Student: The target is a bacterial molybdopterin synthase sulfur carrier subunit, and the binder is an antibody Fv.

Target sequence: MIKISLLFFGIATDLVGNSSLTITIPSNTSVQELRQLLTTKFPNLKQITSYAVAVNEEYASKETILTANDTVAIIPPVSGG

Starting design: VH: EVQLVESGAEVKKPGSSVKVSCKASGYGRTILFIHWVRQAPGQGLEWMGGINPIFGSAYYAQKFQGRVTITADESTSTAYMELSSLRSEDTAVYYCARLGFSPGISLDVWGQGTTVTVSS VL: QSALTQPASVSGSLGQSVTISCTGTSSDVGNFENVSWYQQHPGKAPNLMIYETTRASGVSNRFSGSKSGNTASLTISGLQAEDEADYYCSSVANNGYVVFGGGTKLTVL

Predicted complex (target, then binder):
Amino acid sequence: MIKISLLFFGIATDLVGNSSLTITIPSNTSVQELRQLLTTKFPNLKQITSYAVAVNEEYASKETILTANDTVAIIPPVSGG
Amino acid sequence: EVQLVESGAEVKKPGSSVKVSCKASGYGRTILFIHWVRQAPGQGLEWMGGINPIFGSAYYAQKFQGRVTITADESTSTAYMELSSLRSEDTAVYYCARLGFSPGISLDVWGQGTTVTVSS
Amino acid sequence: QSALTQPASVSGSLGQSVTISCTGTSSDVGNFENVSWYQQHPGKAPNLMIYETTRASGVSNRFSGSKSGNTASLTISGLQAEDEADYYCSSVANNGYVVFGGGTKLTVL
Repeated sequence: MIKISLLFFGIATDLVGNSSLTITIPSNTSVQELRQLLTTKFPNLKQITSYAVAVNEEYASKETILTANDTVAIIPPVSGG
Repeated sequence: EVQLVESGAEVKKPGSSVKVSCKASGYGRTILFIHWVRQAPGQGLEWMGGINPIFGSAYYAQKFQGRVTITADESTSTAYMELSSLRSEDTAVYYCARLGFSPGISLDVWGQGTTVTVSS
Repeated sequence: QSALTQPASVSGSLGQSVTISCTGTSSDVGNFENVSWYQQHPGKAPNLMIYETTRASGVSNRFSGSKSGNTASLTISGLQAEDEADYYCSSVANNGYVVFGGGTKLTVL
């Protein structure tokens, strides 16, 4: 089990009810697996058609493996307004 | 290591538009969330807006909604801020700055500023 | 009209400590999440000093930040002549919206 920091940008903050969270996930969790976990934990995230995932300020692919203390940003396409 | 270099000073007439560029270098694979902040002579910092480079979506301070357009060109690593219907009150230094978020959220890299003077 | 209130000016003598406050005046600023401090010398761009309570890379340990409730503080110890500058606090929301305090002019006597 590893700890990561989640940051929710834009409308994702509203859909989750928090701007940031620390969560514990299995070792070797991929970004794709994280997306599935997030949809299960926060069903309202289904309302956004897509969102990008950044790991430590860099673009991440679906295959990117998360490591302990990563900062993971959930970035939707819609800005404020 | 990230550096932001802005375009040169501008002198504009009231009613015209100005477009300031902000070119990034040294960022490697880092995502560049670029924000724009202005400062009138003798005044404080005033946030204008920013851009989400992943989707190309911009967001604006309410005061500037309708007059400012923020865009980015990923192929040239350059962000732009265009302010229309200029007035003398728009005379200011215009900064671009990067929003960083690892490990903490802040405007951690700043351009050198672009002086825009609006006068008849 | 700034949602963040700073004193207009502070002063201190060489070698002393000064503290600059930044207080939220609106619920739109939230709980002071992502508060940061910037130093600006005349004619120069602002420079990040502190994000939350952490010094930015390369910033002297004479600068420290603290936060309690709706008030953040920047403390400069061992005051030096080059510390004379304007100082801004800022709150940055995760939706990308940014608010600046009105700024504080530090005079070194």

Where is the site?

Tutor: It spans largely hydrophobic target strands carrying Leu7, Phe9 and Ile75, a loop from Asn56 to Tyr59, and stretches around Gly10 and Pro76. Numbering is sequential along each chain, with no antibody scheme. All the structures and binding outcomes here are computed, not measured. Each variant is built on and compared with the reference, the best design so far.

Student: Does heavy-chain S102Y weaken the interaction?

Tutor: Yes, it is predicted to. In CDR-H3, Ser102 rests against target Asn56 and Glu57, and its backbone hydrogen-bonds to Glu57. The tyrosine variant has no reliable pose, so I can only infer that a rigid ring fits poorly there. The starting design remains the reference.

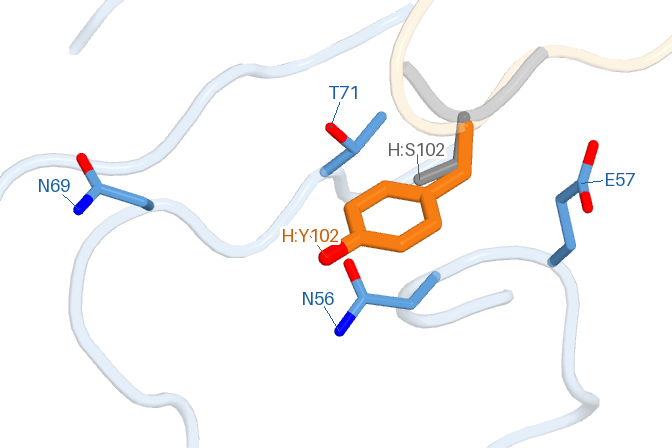
Heavy-chain S102Y near target Asn56 and Glu57, with the old side chain gray, the new one orange and target residues blue. Throughout, dashed lines are the polar contacts of just the one model drawn; the text goes by what most predictions agree on, which may be fewer bonds.

Student: Does heavy-chain F55R/light-chain Y97L show enhanced affinity?

Tutor: No, predicted affinity is diminished. Phe55 in CDR-H2 lies against target Tyr51, Ala52, Pro76 and Pro77, while Tyr97 in CDR-L3 meets target Gly80. The variant cannot be placed with confidence. Arginine's charge may suit that nonpolar patch badly, but either replacement could be responsible, and neither is kept.

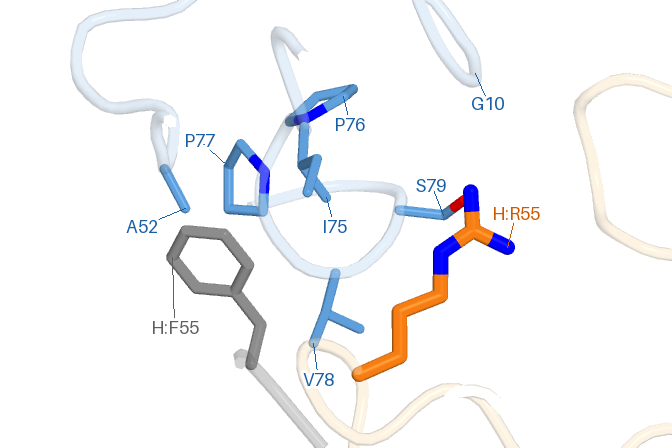
Heavy-chain F55R with target Ala52, Ile75, Pro76 and Pro77.

Student: Does light-chain N94P retain, exceed or fall short of the reference's binding?

Tutor: It falls short in the prediction. Asn94 in CDR-L3 only grazes target Gly10, Thr13 and Ser19, and the variant's pose is uncertain, so contacts explain little. Proline restricts the backbone and might distort the loop.

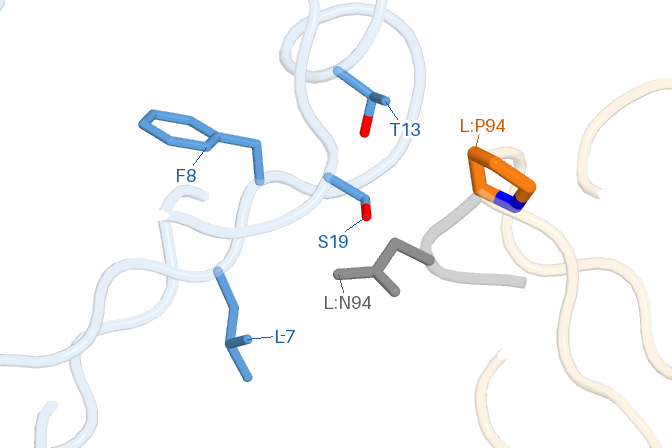
Light-chain N94P laid onto the reference's pose, near target Phe8, Thr13 and Ser19.

Student: Would heavy-chain F101H be worth keeping?

Tutor: No, modelled binding declines. Phe101 in CDR-H3 contacts target Leu7, Phe9, Glu57 and Ala73, with a backbone hydrogen bond to Glu57. No dependable pose emerges with histidine, whose smaller, more polar ring probably covers those hydrophobic strands less well.

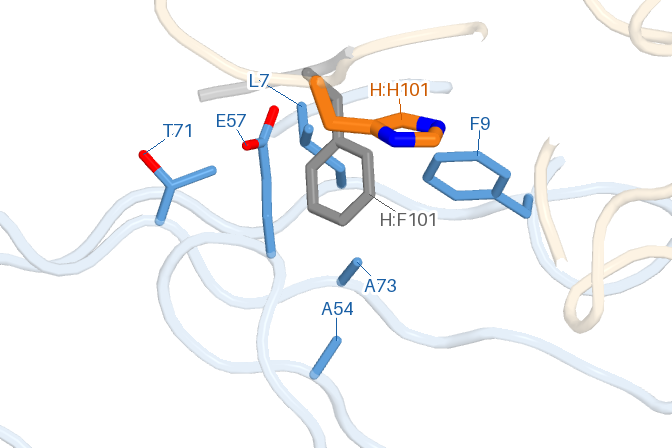
Heavy-chain F101H laid onto the reference's pose, among target Leu7, Phe9, Glu57 and Ala73.

Student: Is heavy-chain R98Y positive, negative or null for affinity?

Tutor: Most likely negative, by the prediction. Arg98 in CDR-H3 forms a salt bridge with target Glu57, which tyrosine cannot do. The ring may also disturb the base of the loop, and without a trustworthy pose the loss cannot be pinned on the bridge.

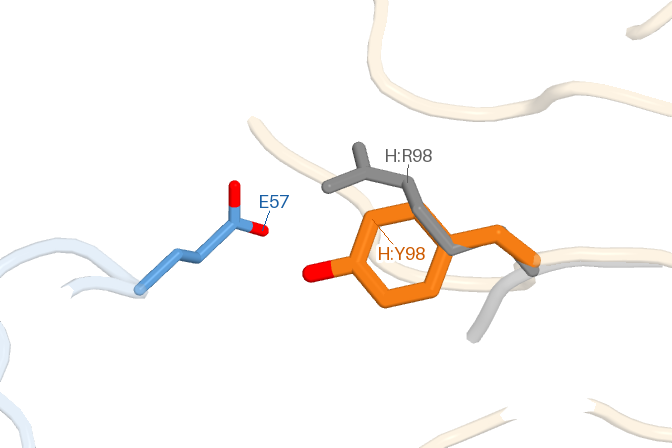
Heavy-chain R98Y laid onto the reference's pose, beside target Glu57.

Student: What is the verdict on heavy-chain S102K?

Tutor: It is predicted to be beneficial and becomes the reference. Lysine keeps the backbone hydrogen bond to target Glu57 and adds a hydrogen bond to target Asn56. A flexible, positive side chain plausibly suits this acidic loop. The gain comes even though heavy-chain Asn52 and Ser57 lose hydrogen bonds to the backbone of target Pro76 and Pro77, and light-chain Tyr97 leaves target Gly80.

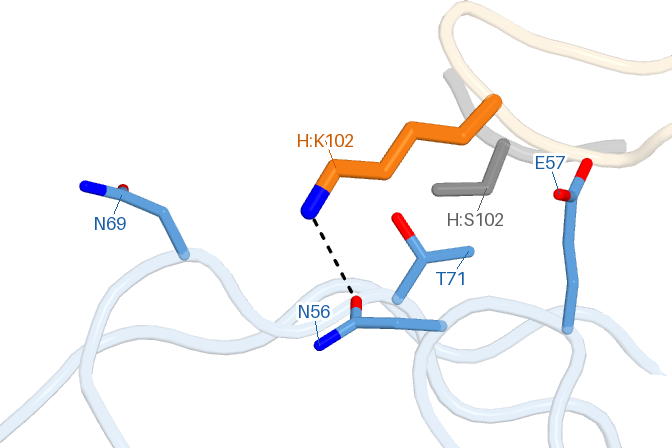
Heavy-chain S102K with target Asn56, Glu57, Asn69 and Thr71.

Student: Does heavy-chain R29H/I31R weaken the interaction?

Tutor: Yes, and the predicted loss is large. In CDR-H1, Arg29 has a salt bridge with target Glu58 and a hydrogen bond to the backbone of target Tyr59. Its neighbour Ile31 lies along target Glu57 to Tyr59, pairing backbones with Glu57. The variant has no reliable pose. Together the replacements may spoil the fit between these loops, but their effects cannot be separated.

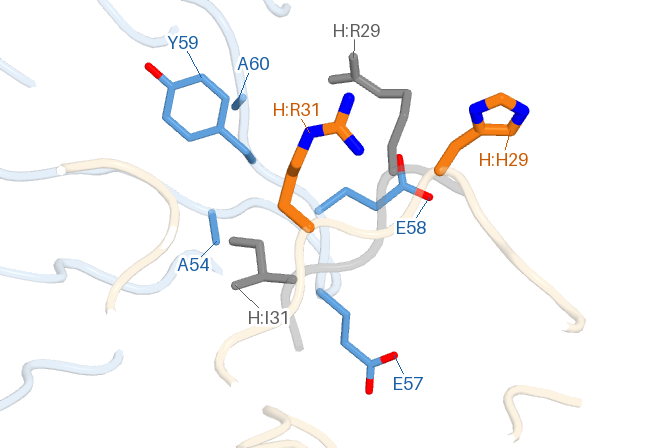
Heavy-chain R29H/I31R with target Glu57, Glu58 and Tyr59.

Student: Does heavy-chain N52I show enhanced affinity over the reference?

Tutor: Yes, predicted affinity is greatly enhanced, and this is the new reference. Asn52 in CDR-H2 only brushes target Ile75 and Pro76, whereas isoleucine packs against Ile75, probably a better match for that nonpolar surface. CDR-H1 contacts change too: Thr30 meets target Tyr59 and Leu32 meets target Ala54 and Glu57, while Arg29 lets go of target Glu58 and Tyr59.

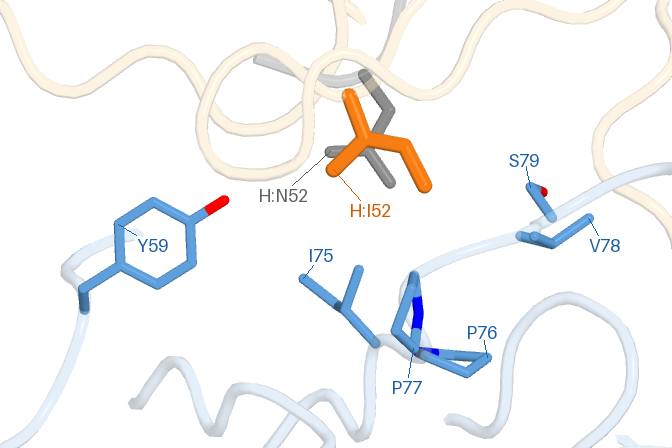
Heavy-chain N52I with target Ile75, Pro76 and Pro77.

Student: Does heavy-chain G100K retain, exceed or fall short of that binding?

Tutor: It is expected to retain it, so the reference stands. Gly100 in CDR-H3 hardly reaches target Glu57, while lysine lies against it. Heavy-chain Phe101 and Lys102 gain contacts, but heavy-chain Arg98 loses its salt bridge to that glutamate, so gains and losses may cancel.

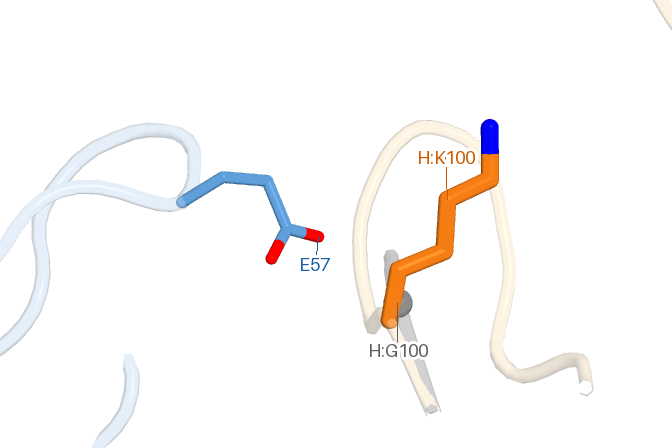
Heavy-chain G100K beside target Glu57.

Student: Would light-chain G30R/G96T be worth keeping?

Tutor: Yes, computed binding improves greatly, and both enter the reference. Neither glycine has a steady target contact. Thr96 in CDR-L3 now hydrogen-bonds to the backbone of target Gly10, and light-chain Asn94 gains hydrogen bonds to that backbone and to target Asp14. Heavy-chain Arg29 regains its salt bridge with target Glu58, while heavy-chain Arg98 loses its own with target Glu57. Arg30 in CDR-L1 makes no lasting contact, which points toward the threonine, but no variant separates the two.

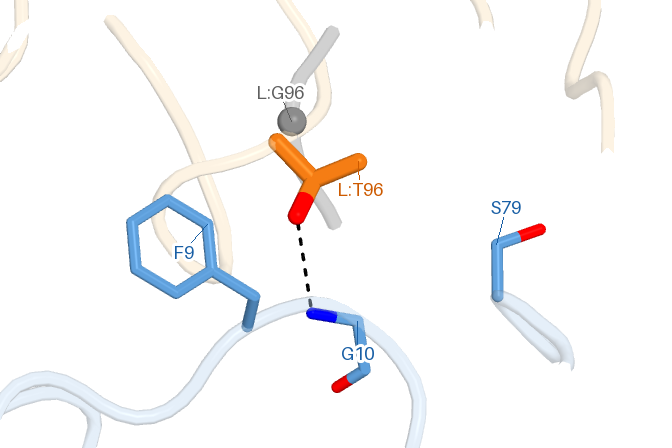
Light-chain G96T with target Phe9, Gly10 and Ser79.

Student: How does heavy-chain I54V rate: positive, negative or null?

Tutor: Most likely null, as modelled, and it is not adopted. Isoleucine and valine at this CDR-H2 position both touch target Tyr59, so the extra carbon seems to add little.

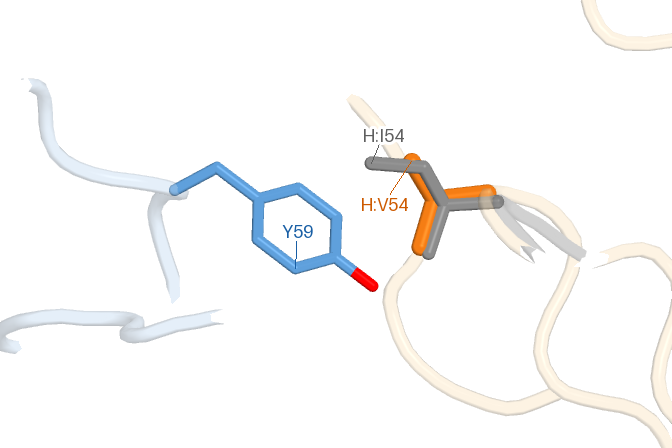
Heavy-chain I54V beside target Tyr59.

Student: And the verdict on heavy-chain I54W?

Tutor: Neutral in the prediction, so isoleucine stays. Tryptophan also rests on target Tyr59, and a new salt bridge from light-chain Arg30 to target Asp14 brings no clear benefit. Heavy-chain position 54 appears to tolerate hydrophobic side chains of quite different sizes.

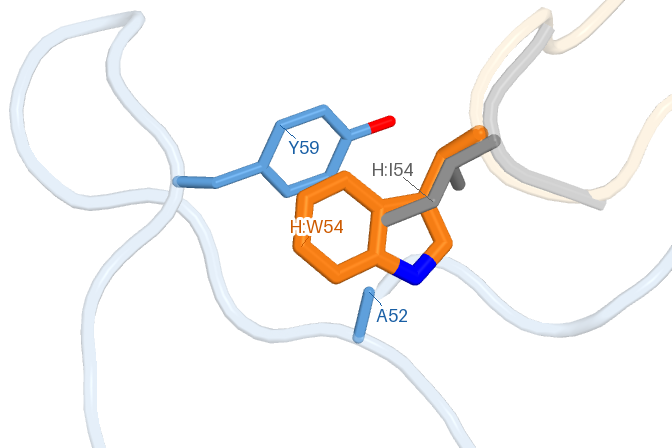
Heavy-chain I54W with target Ala52 and Tyr59.

Student: Does heavy-chain T30S weaken the interaction?

Tutor: No, the modelled interaction is essentially unaffected, and the reference is unchanged. Thr30 in CDR-H1 leans on target Tyr59. Serine keeps that contact and adds hydrogen bonds along target Glu57 to Tyr59, but heavy-chain Arg29 loses its salt bridge and light-chain Glu33 its hydrogen bond to target Ser19. New hydrogen bonds also displace bonds to water, which may limit their worth.

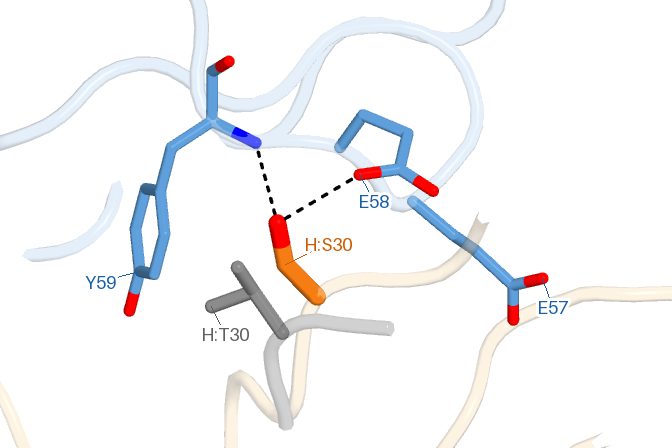
Heavy-chain T30S with target Glu57, Glu58 and Tyr59.

Student: Does light-chain E33R show enhanced affinity?

Tutor: No, predicted affinity is comparable, so it is not carried forward. Glu33 in CDR-L1 hydrogen-bonds to target Ser19, while arginine finds no steady partner. Either that bond matters little, or new contacts compensate: heavy-chain Lys102 with target Asn56, and light-chain Tyr97 with target Gly10.

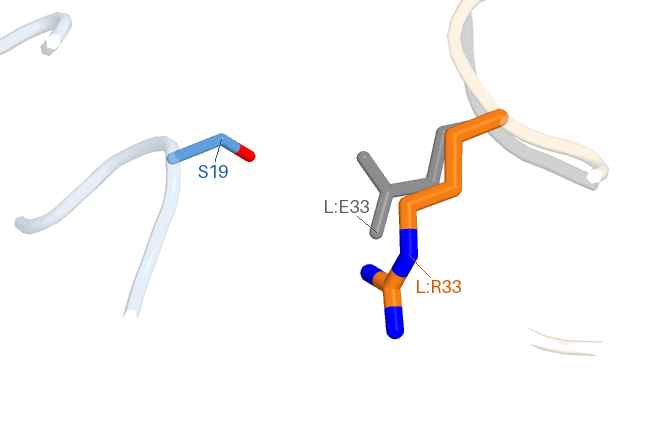
Light-chain E33R near target Ser19.

Student: Does heavy-chain I52M/F101E retain, exceed or fall short of the reference's binding?

Tutor: It is predicted to fall short. Methionine keeps isoleucine's contact with target Ile75 and also reaches Pro76 and Ser79. Glutamate keeps the backbone hydrogen bond but loses phenylalanine's contacts with target Phe9, Thr71 and Ala73, and puts a negative charge beside target Glu57. Light-chain Asn94 also loses a hydrogen bond to target Gly10. Given F101H, the glutamate is the likelier cause, though neither replacement appears alone.

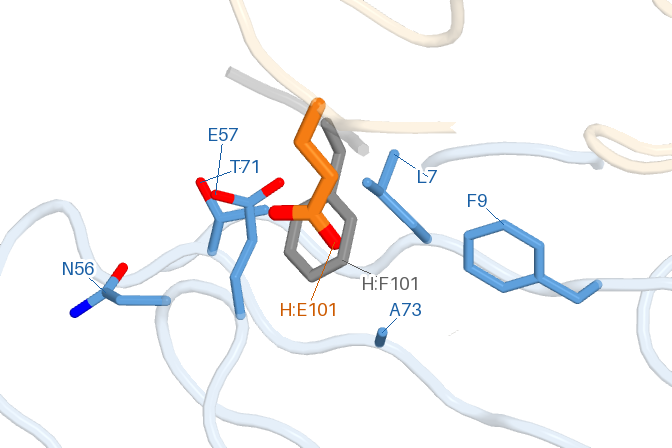
Heavy-chain F101E with target Leu7, Phe9, Glu57, Thr71 and Ala73.

Student: Which design is best overall?

Tutor: The one carrying heavy-chain N52I/S102K and light-chain G30R/G96T. It is predicted to bind far better than the start, with a confidently modelled interface.

Final design: VH: EVQLVESGAEVKKPGSSVKVSCKASGYGRTILFIHWVRQAPGQGLEWMGGIIPIFGSAYYAQKFQGRVTITADESTSTAYMELSSLRSEDTAVYYCARLGFKPGISLDVWGQGTTVTVSS VL: QSALTQPASVSGSLGQSVTISCTGTSSDVRNFENVSWYQQHPGKAPNLMIYETTRASGVSNRFSGSKSGNTASLTISGLQAEDEADYYCSSVANNTYVVFGGGTKLTVL

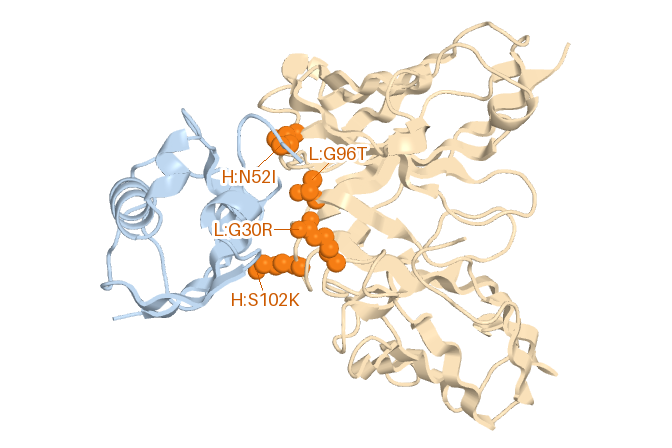
The whole final complex, with the target pale blue, the binder pale orange and side chains that differ from the start as orange spheres.

Student: What does this target want from a binder?

Tutor: The predictions favor hydrophobic cover for its strands and nearby prolines: heavy-chain Phe101 over target Leu7, Phe9 and Ala73, heavy-chain Ile52 on target Ile75, and probably heavy-chain Phe55 against target Pro76 and Pro77. At the acidic loop they favor heavy-chain Lys102 beside target Glu57, with heavy-chain Arg29 retained opposite target Glu58. Around target Gly10 and Asp14 they favor hydrogen-bonding partners, light-chain Asn94 and Thr96, although the threonine's gain is seen only alongside light-chain Arg30. Heavy-chain positions 30, 54 and 100 and light-chain position 33 tolerate the replacements tried.

The predictions disfavor histidine, and probably glutamate, at heavy-chain 101, tyrosine at heavy-chain 98 or 102, and proline at light-chain 94. They also weigh against heavy-chain F55R/light-chain Y97L and, most strongly, heavy-chain R29H/I31R.